The target is small ribosomal subunit protein bS6 from Gammaproteobacteria.

Target sequence: MKHYEIVFLVHPDRKNQLATMIQNYKKIIESDGGQIHRLEDWGKRQLAYLINKVHKANYSLMNIECTKDALNKLTTSFRFNDAIIRYLIIKVNEPITAMSSILNKEQDLKKLPKINKYENKN

Starting nanobody, numbered sequentially along the chain: QVQLVESGGGLVQAGGSLRLSCAASGRTISNHIVGWFRQAPGKEREIVGAINPRGILPYYADSVRGRVTISRDYAQNTVYLQMNSLKPEDTAVYYCAAIEDGGGGPVIDVGSMDYWGQGTQVTVSS

In silico complex, binder last:
Amino acid sequence: MKHYEIVFLVHPDRKNQLATMIQNYKKIIESDGGQIHRLEDWGKRQLAYLINKVHKANYSLMNIECTKDALNKLTTSFRFNDAIIRYLIIKVNEPITAMSSILNKEQDLKKLPKINKYENKN
Amino acid sequence: QVQLVESGGGLVQAGGSLRLSCAASGRTISNHIVGWFRQAPGKEREIVGAINPRGILPYYADSVRGRVTISRDYAQNTVYLQMNSLKPEDTAVYYCAAIEDGGGGPVIDVGSMDYWGQGTQVTVSS
Repeated sequence: MKHYEIVFLVHPDRKNQLATMIQNYKKIIESDGGQIHRLEDWGKRQLAYLINKVHKANYSLMNIECTKDALNKLTTSFRFNDAIIRYLIIKVNEPITAMSSILNKEQDLKKLPKINKYENKN
Repeated sequence: QVQLVESGGGLVQAGGSLRLSCAASGRTISNHIVGWFRQAPGKEREIVGAINPRGILPYYADSVRGRVTISRDYAQNTVYLQMNSLKPEDTAVYYCAAIEDGGGGPVIDVGSMDYWGQGTQVTVSS
């Protein structure tokens, strides 16, 4: 088995399908004895370019351990799914389970005091 | 055939910034995934980040996420790595590499890339 880090973008109008997609991916991965080590939903994020009149997409991060056959089935599923805008697959050397730095920074940003901007001076 | 040339490396103080460039020649790399990799002394070459042919989906390794940005200039046939808040552990030779995305969703790994640049040294002093 090998380890992969996968990022994929879901069309913003199809975000309600994400949970079903994840269950299907989990089934593919686990069918050959693999597992998902980390799964993060990074939410809707601004795209650098317009694609099909959308400015945002749902960005997801997944760290998996699987067979090459399971990975091929997974990528075939990505290609057939018109809700998947883009994806990248990176081979990594070890399982990654810790929360990504991008989620940590977003949690920190949500704790910024709102009162120190313009509204408290008016 | 594609030739890749990195530039923009150098010596920088901790907390500083550098912009690396990967200029391609011979053929356009507009249909390639471009990856940035680095190799520190005594370490294996590791991925820093990658970007799809259309430049829509950048990937960044956890160790650099939030500190680096990858962008493409299709007219110049060039990919950039902007590095901010540099740390001494970022000291390495940085390489760009490319693999054609033929619709199969290639796996990005040191061993899978079709073309490599010569590398550019980045040294971050404390």

Every structure and outcome here is computed rather than measured, with each effect resting on a score for the predicted interface.

## Step 1: L57V + D109E

This pair is a far poorer predicted binder than the starting design, which stays the incumbent. In CDR2, L57 nestles among the target's V7, L9, Y59, R86, Y87 and L88, while D109 in CDR3 touches only K91. The variant cannot be placed reliably on the target. Shortening such a well-connected leucine is the likelier cause, though the two mutations are not separated here.

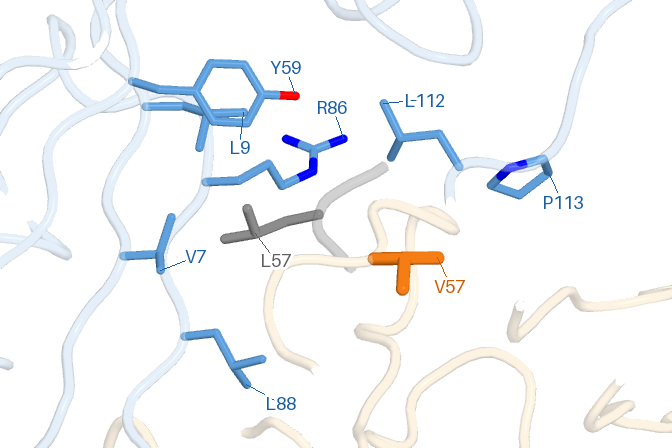
L57V near the target's V7, L9, Y59, R86 and L88, with the old side chain gray, the new one orange and target residues blue. Only one of the repeated predictions is pictured each time, with dashes for its possible hydrogen bonds; the text goes by what most predictions agree on, which may be fewer bonds.

## Step 2: Y59F

Y59F is inferior by the score and is dropped. The binder's Y59, in CDR2, hydrogen-bonds to the target's E5 and lies against V7 and I90. Phenylalanine still touches E5 and I90, but loses the bond and the V7 contact. The pose shifts, and binder N52 and I108 each lose an interaction too. A hydrogen-bond donor facing E5 seems to help hold the nanobody in place.

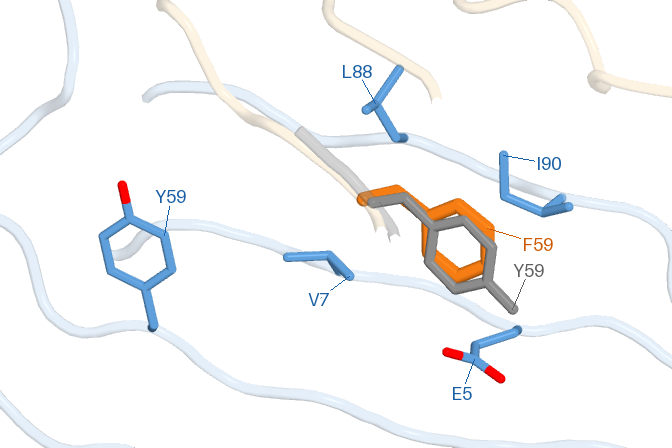
Binder Y59F with the target's E5, V7, Y59, L88 and I90.

## Step 3: G105A

G105A leaves the score about level, so the incumbent stands. This CDR3 glycine only grazes the target's Y87 and I89. The added methyl group settles against Y87, but binder N52 loses its hydrogen bond to the Y87 backbone, and the two changes may offset each other.

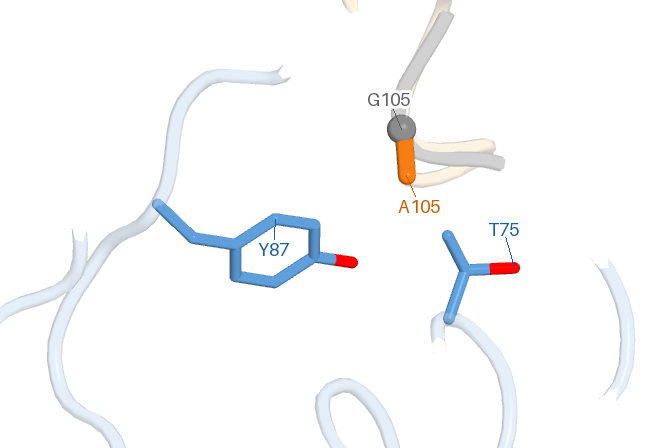
G105A with the target's T75 and Y87.

## Step 4: V110A

With V110A, predicted binding is essentially unchanged, and the valine stays. Neither side chain at this CDR3 position makes lasting contact with the target, so there is little to lose by trimming it. Binder N52's bond to target Y87 disappears again, at no evident cost.

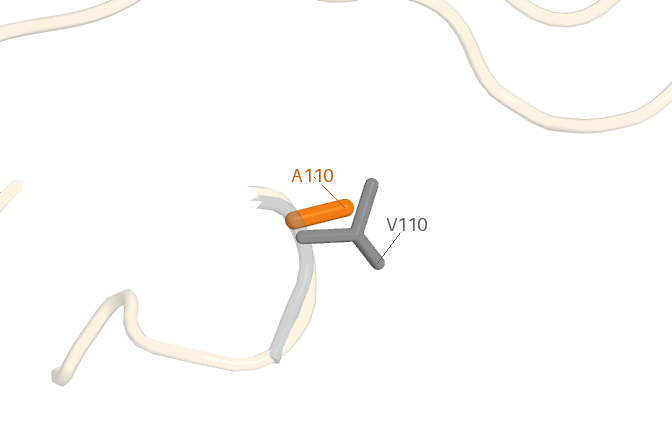
V110A, with no target residue close enough to be drawn.

## Step 5: A50W

A50W makes a much poorer predicted binder and is discarded. The CDR2 alanine sits just at the edge of contact with the target's L88 and I90, and with tryptophan there, no dependable complex emerges. The gap is probably too small for a bulky double ring, which would crowd the surfaces apart.

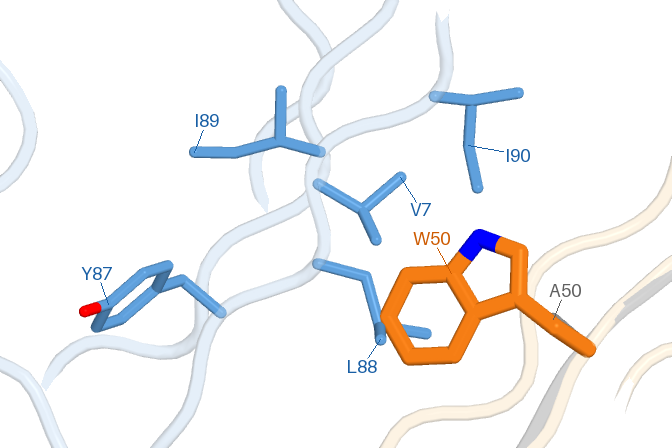
A50W laid onto the earlier design's pose, with the target's V7, Y87, L88, I89 and I90.

## Step 6: G104N + G105V

Together these mutations are superior by the score, and the variant becomes the incumbent. Both CDR3 glycines only brushed the target, G104 near R79 and Y87, and G105 near Y87 and I89. Now N104 hydrogen-bonds to R79 and V105 rests against the Y87 ring, although binder N52 gives up its backbone bond to Y87. A polar partner for the arginine and a nonpolar one for the ring both make chemical sense, but neither mutation can be credited alone.

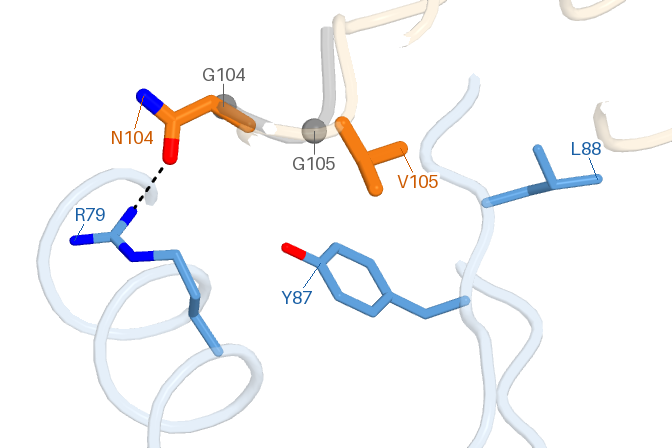
G104N + G105V with the target's R79, Y87 and L88.

## Step 7: P58T

P58T yields a better predicted binder and is carried forward. The backbone of this CDR2 proline hydrogen-bonded to the target's Y59. Threonine loses that bond and only skims V7 and L88, while binder I108 loses its packing against target I89. The contacts do not explain the gain.

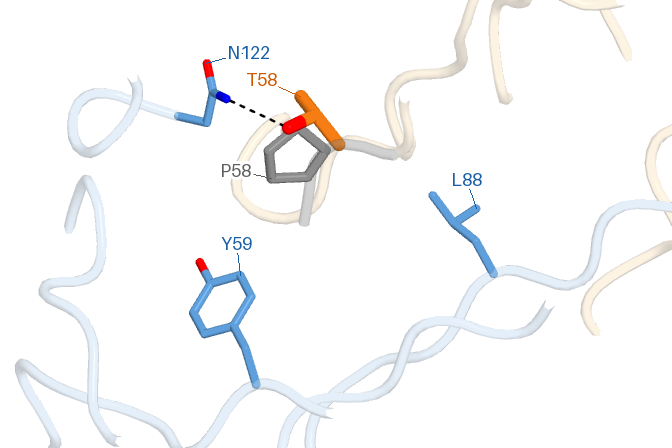
P58T with the target's Y59, L88 and N122.

## Step 8: V107D

By the score, V107D is far inferior to the incumbent, and it is rejected. V107 in CDR3 tucks against the target's Y4, I89 and K91, whereas the aspartate variant finds no trustworthy placement. The nearby lysine might seem to invite an acid, but the site appears to favor a nonpolar group, and shielding a carboxylate from water is costly.

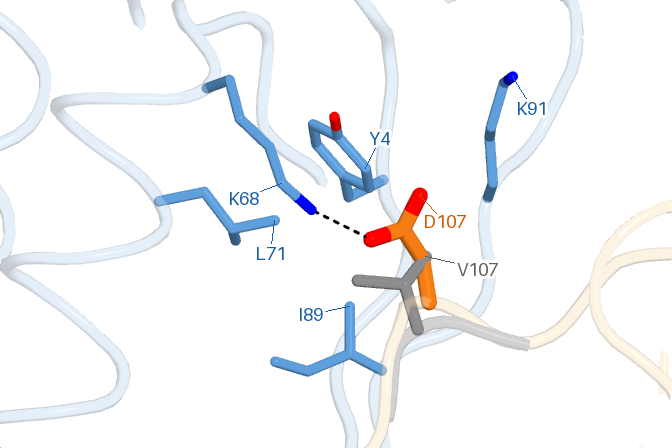
V107D with the target's Y4, K68, L71, I89 and K91.

## Step 9: Y59W

Y59W scores on a par with the incumbent, which keeps its tyrosine. Tryptophan preserves the hydrogen bond to the target's E5 and the contacts with V7 and I90. Its ring NH can donate a hydrogen bond much as the tyrosine hydroxyl does. Set beside Y59F, this suggests that the position needs an aromatic ring bearing a donor.

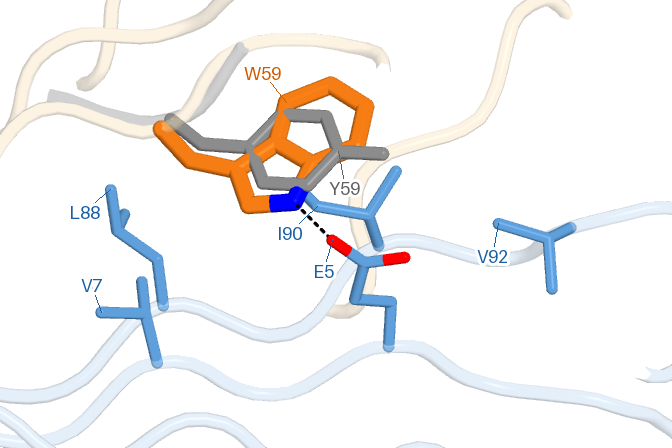
Binder Y59W with the target's E5, V7, L88, I90 and V92.

## Step 10: R54D

R54D is a better predicted binder and takes over as the incumbent. In CDR2, R54 made a backbone hydrogen bond to the target's Y49 but held its positive charge close to R86. Aspartate gives up that bond and forms a salt bridge with R86, and binder N52 gains a contact with target L88. Turning repulsion into attraction is the likely source of the improvement.

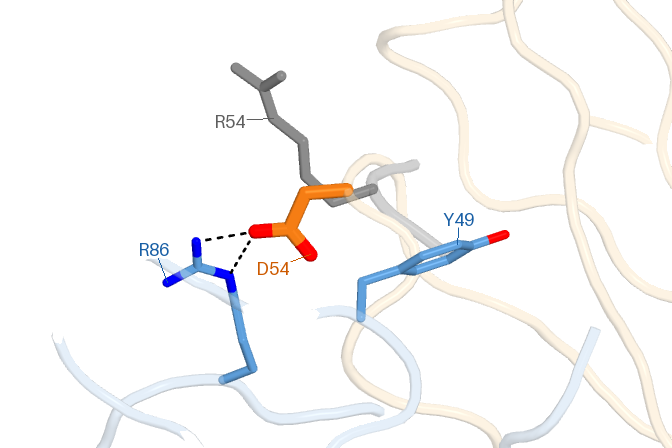
R54D with the target's Y49 and R86.

## Step 11: D109E

On its own, D109E makes no real difference to the score and is not kept. Either acid lies against the target's K91, so the extra length changes little. Although the incumbent has changed since step 1, this points to L57V as the source of the loss there.

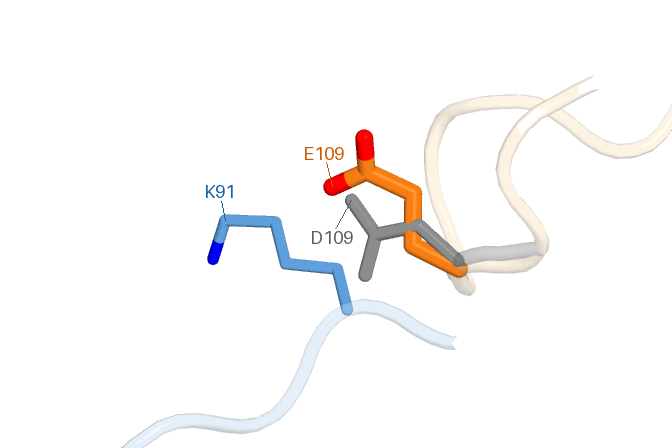
D109E beside the target's K91.

## Step 12: D109F

Predicted binding holds roughly steady with D109F, and the aspartate remains. Phenylalanine also leans on the target's K91, though the pose moves. Since an uncharged ring does as well as either acid, a negative charge seems unnecessary here.

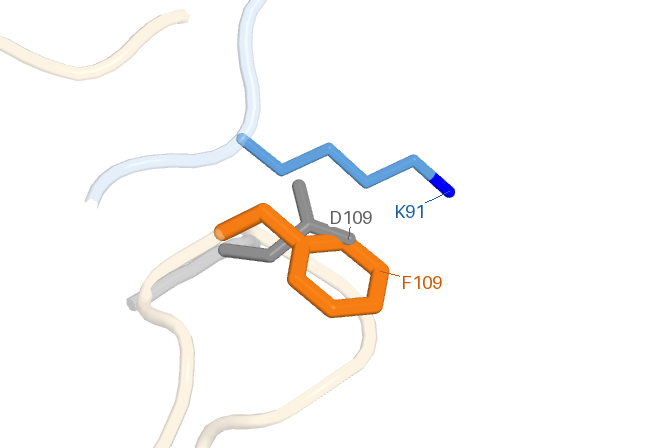
D109F beside the target's K91.

## Step 13: I56V

I56V is neither superior nor inferior by the score, leaving the incumbent in place. The CDR2 isoleucine touches the target's L47 and I51. Valine keeps I51 and trades L47 for Y49, to which binder D54 now hydrogen-bonds. This target loop appears to accept either branched hydrophobic side chain.

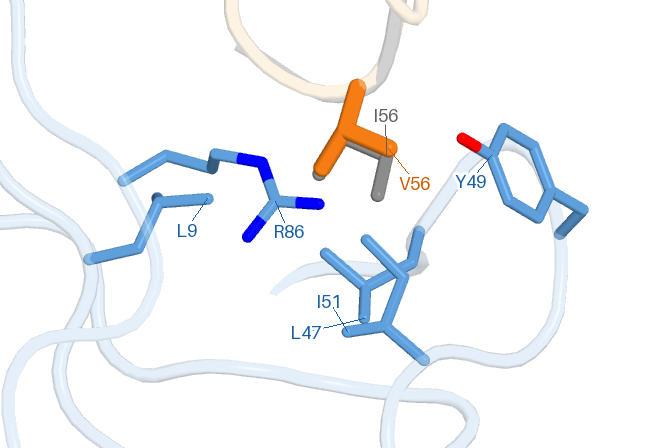
I56V with the target's L9, L47, Y49, I51 and R86.

## Step 14: V107I

The V107I variant is about as good a predicted binder as the incumbent and is not adopted. Isoleucine holds on to the target's Y4 and reaches L71, but lets go of I89 and K91. Given the result with aspartate, nonpolar character seems to matter more here than the exact set of neighbors.

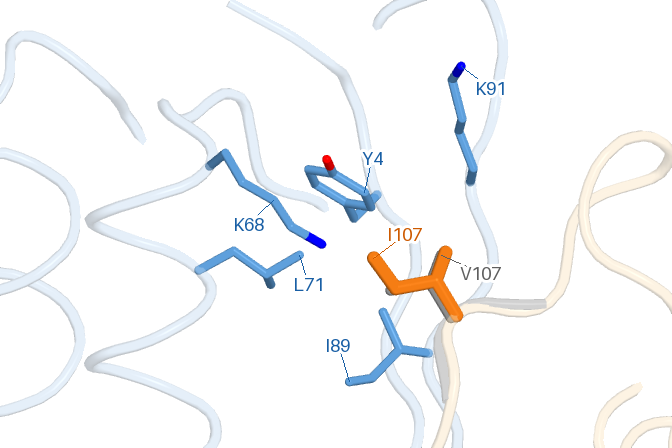
V107I with the target's Y4, K68, L71, I89 and K91.

## Step 15: N52Y

N52Y gives a poorer predicted binder, so the asparagine stays. N52 in CDR2 sits against the target's L88. Tyrosine touches both L88 and R86, but the pose shifts and binder Y59 loses contact with target V7. The larger ring may win its extra contact by disturbing the fit of the rest of the loop.

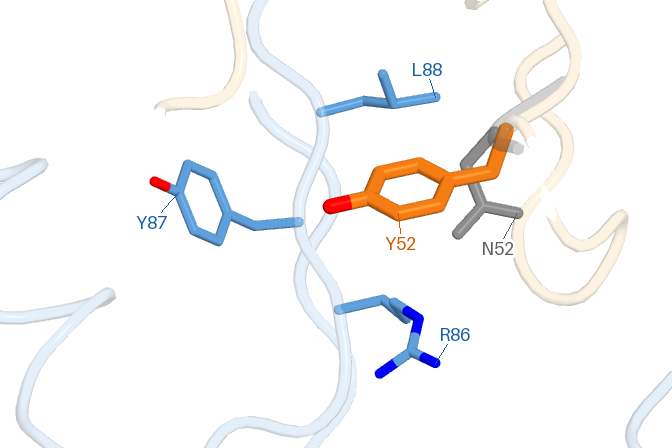
N52Y with the target's R86, Y87 and L88.

## Step 16: L57T + I108L

This combination is greatly inferior by the score and is set aside. T57 retains the target's R86 and L88 but loses V7, L9, Y59 and Y87, and the pose changes. In CDR3, L108 does what isoleucine did, making backbone-to-backbone hydrogen bonds with target I89 and K91 and touching I90. The mutations are not tested apart, but the lost contacts and step 1 both suggest that a shorter side chain cannot fill the space of L57.

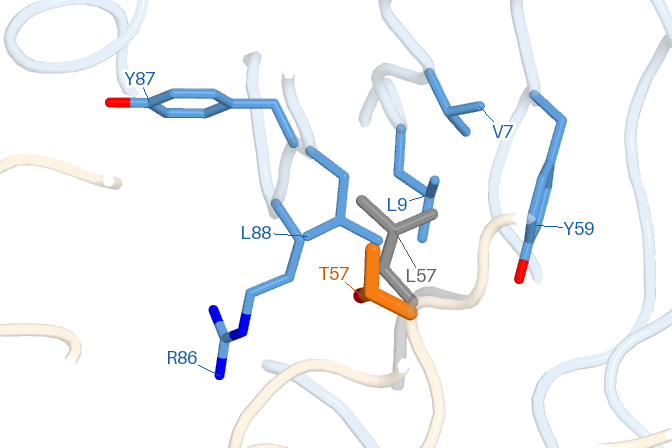
L57T with the target's V7, L9, Y59, R86, Y87 and L88.

## Step 17: I33A

I33A is a far poorer predicted binder, and the incumbent is retained. I33 in CDR1 touches only the target's L88, and alanine falls short of it. The pose shifts, separating binder N52 from L88 and costing binder Y59 its bond to E5 and its contact with V7. A new contact between binder V105 and target T75 does not compensate. Despite its single partner, I33 seems to brace the wider interface.

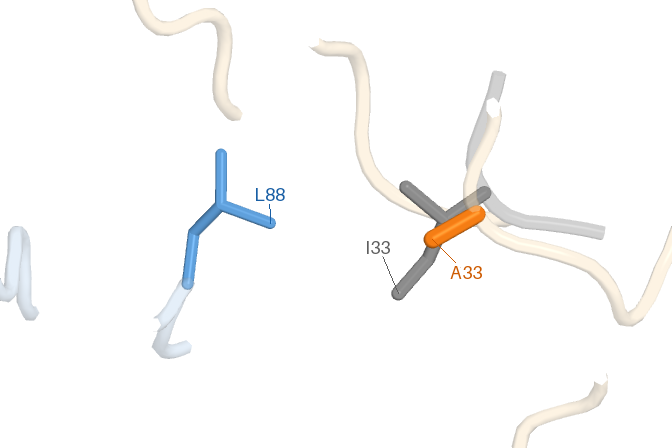
I33A beside the target's L88.

## What bS6 wants from a binder

The best design overall carries R54D + P58T + G104N + G105V and is a far better predicted binder than the start, with a confidently modelled interface.

Final sequence: QVQLVESGGGLVQAGGSLRLSCAASGRTISNHIVGWFRQAPGKEREIVGAINPDGILTYYADSVRGRVTISRDYAQNTVYLQMNSLKPEDTAVYYCAAIEDGGNVPVIDVGSMDYWGQGTQVTVSS

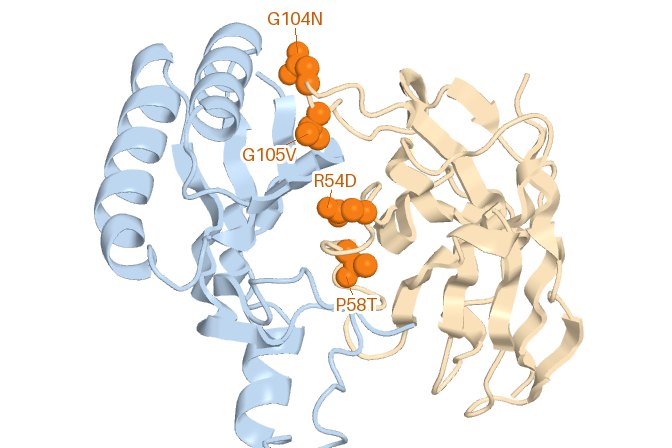
The whole final complex, with the target pale blue, the binder pale orange and side chains that differ from the start as orange spheres.

The predictions favor nonpolar cover for the target's strands. That means the binder's I33 against L88, a full-length leucine at 57 reaching V7, L9 and their neighbors, and valine or isoleucine at 107 beside Y4. The binder's I108 pairs its backbone with target I89 and K91, and joins framework I47 in covering I90.

Around this core, the predictions favor matched polar groups: an aromatic donor at binder 59 for E5, and an acid at 54 for R86. They also favor N104 and V105 as a pair, facing R79 and Y87, and threonine at 58 for reasons the contacts leave unclear. Framework D62 and R65 form salt bridges with target R38 and E5 respectively, but go untested. Binder positions 56, 109 and 110 tolerate the substitutions tried.

The modelled outcomes argue against bulky rings at binder 50 or 52, a positive charge at 54, an acid at 107, removing the donor at 59, and shortening 33 or, most likely, 57.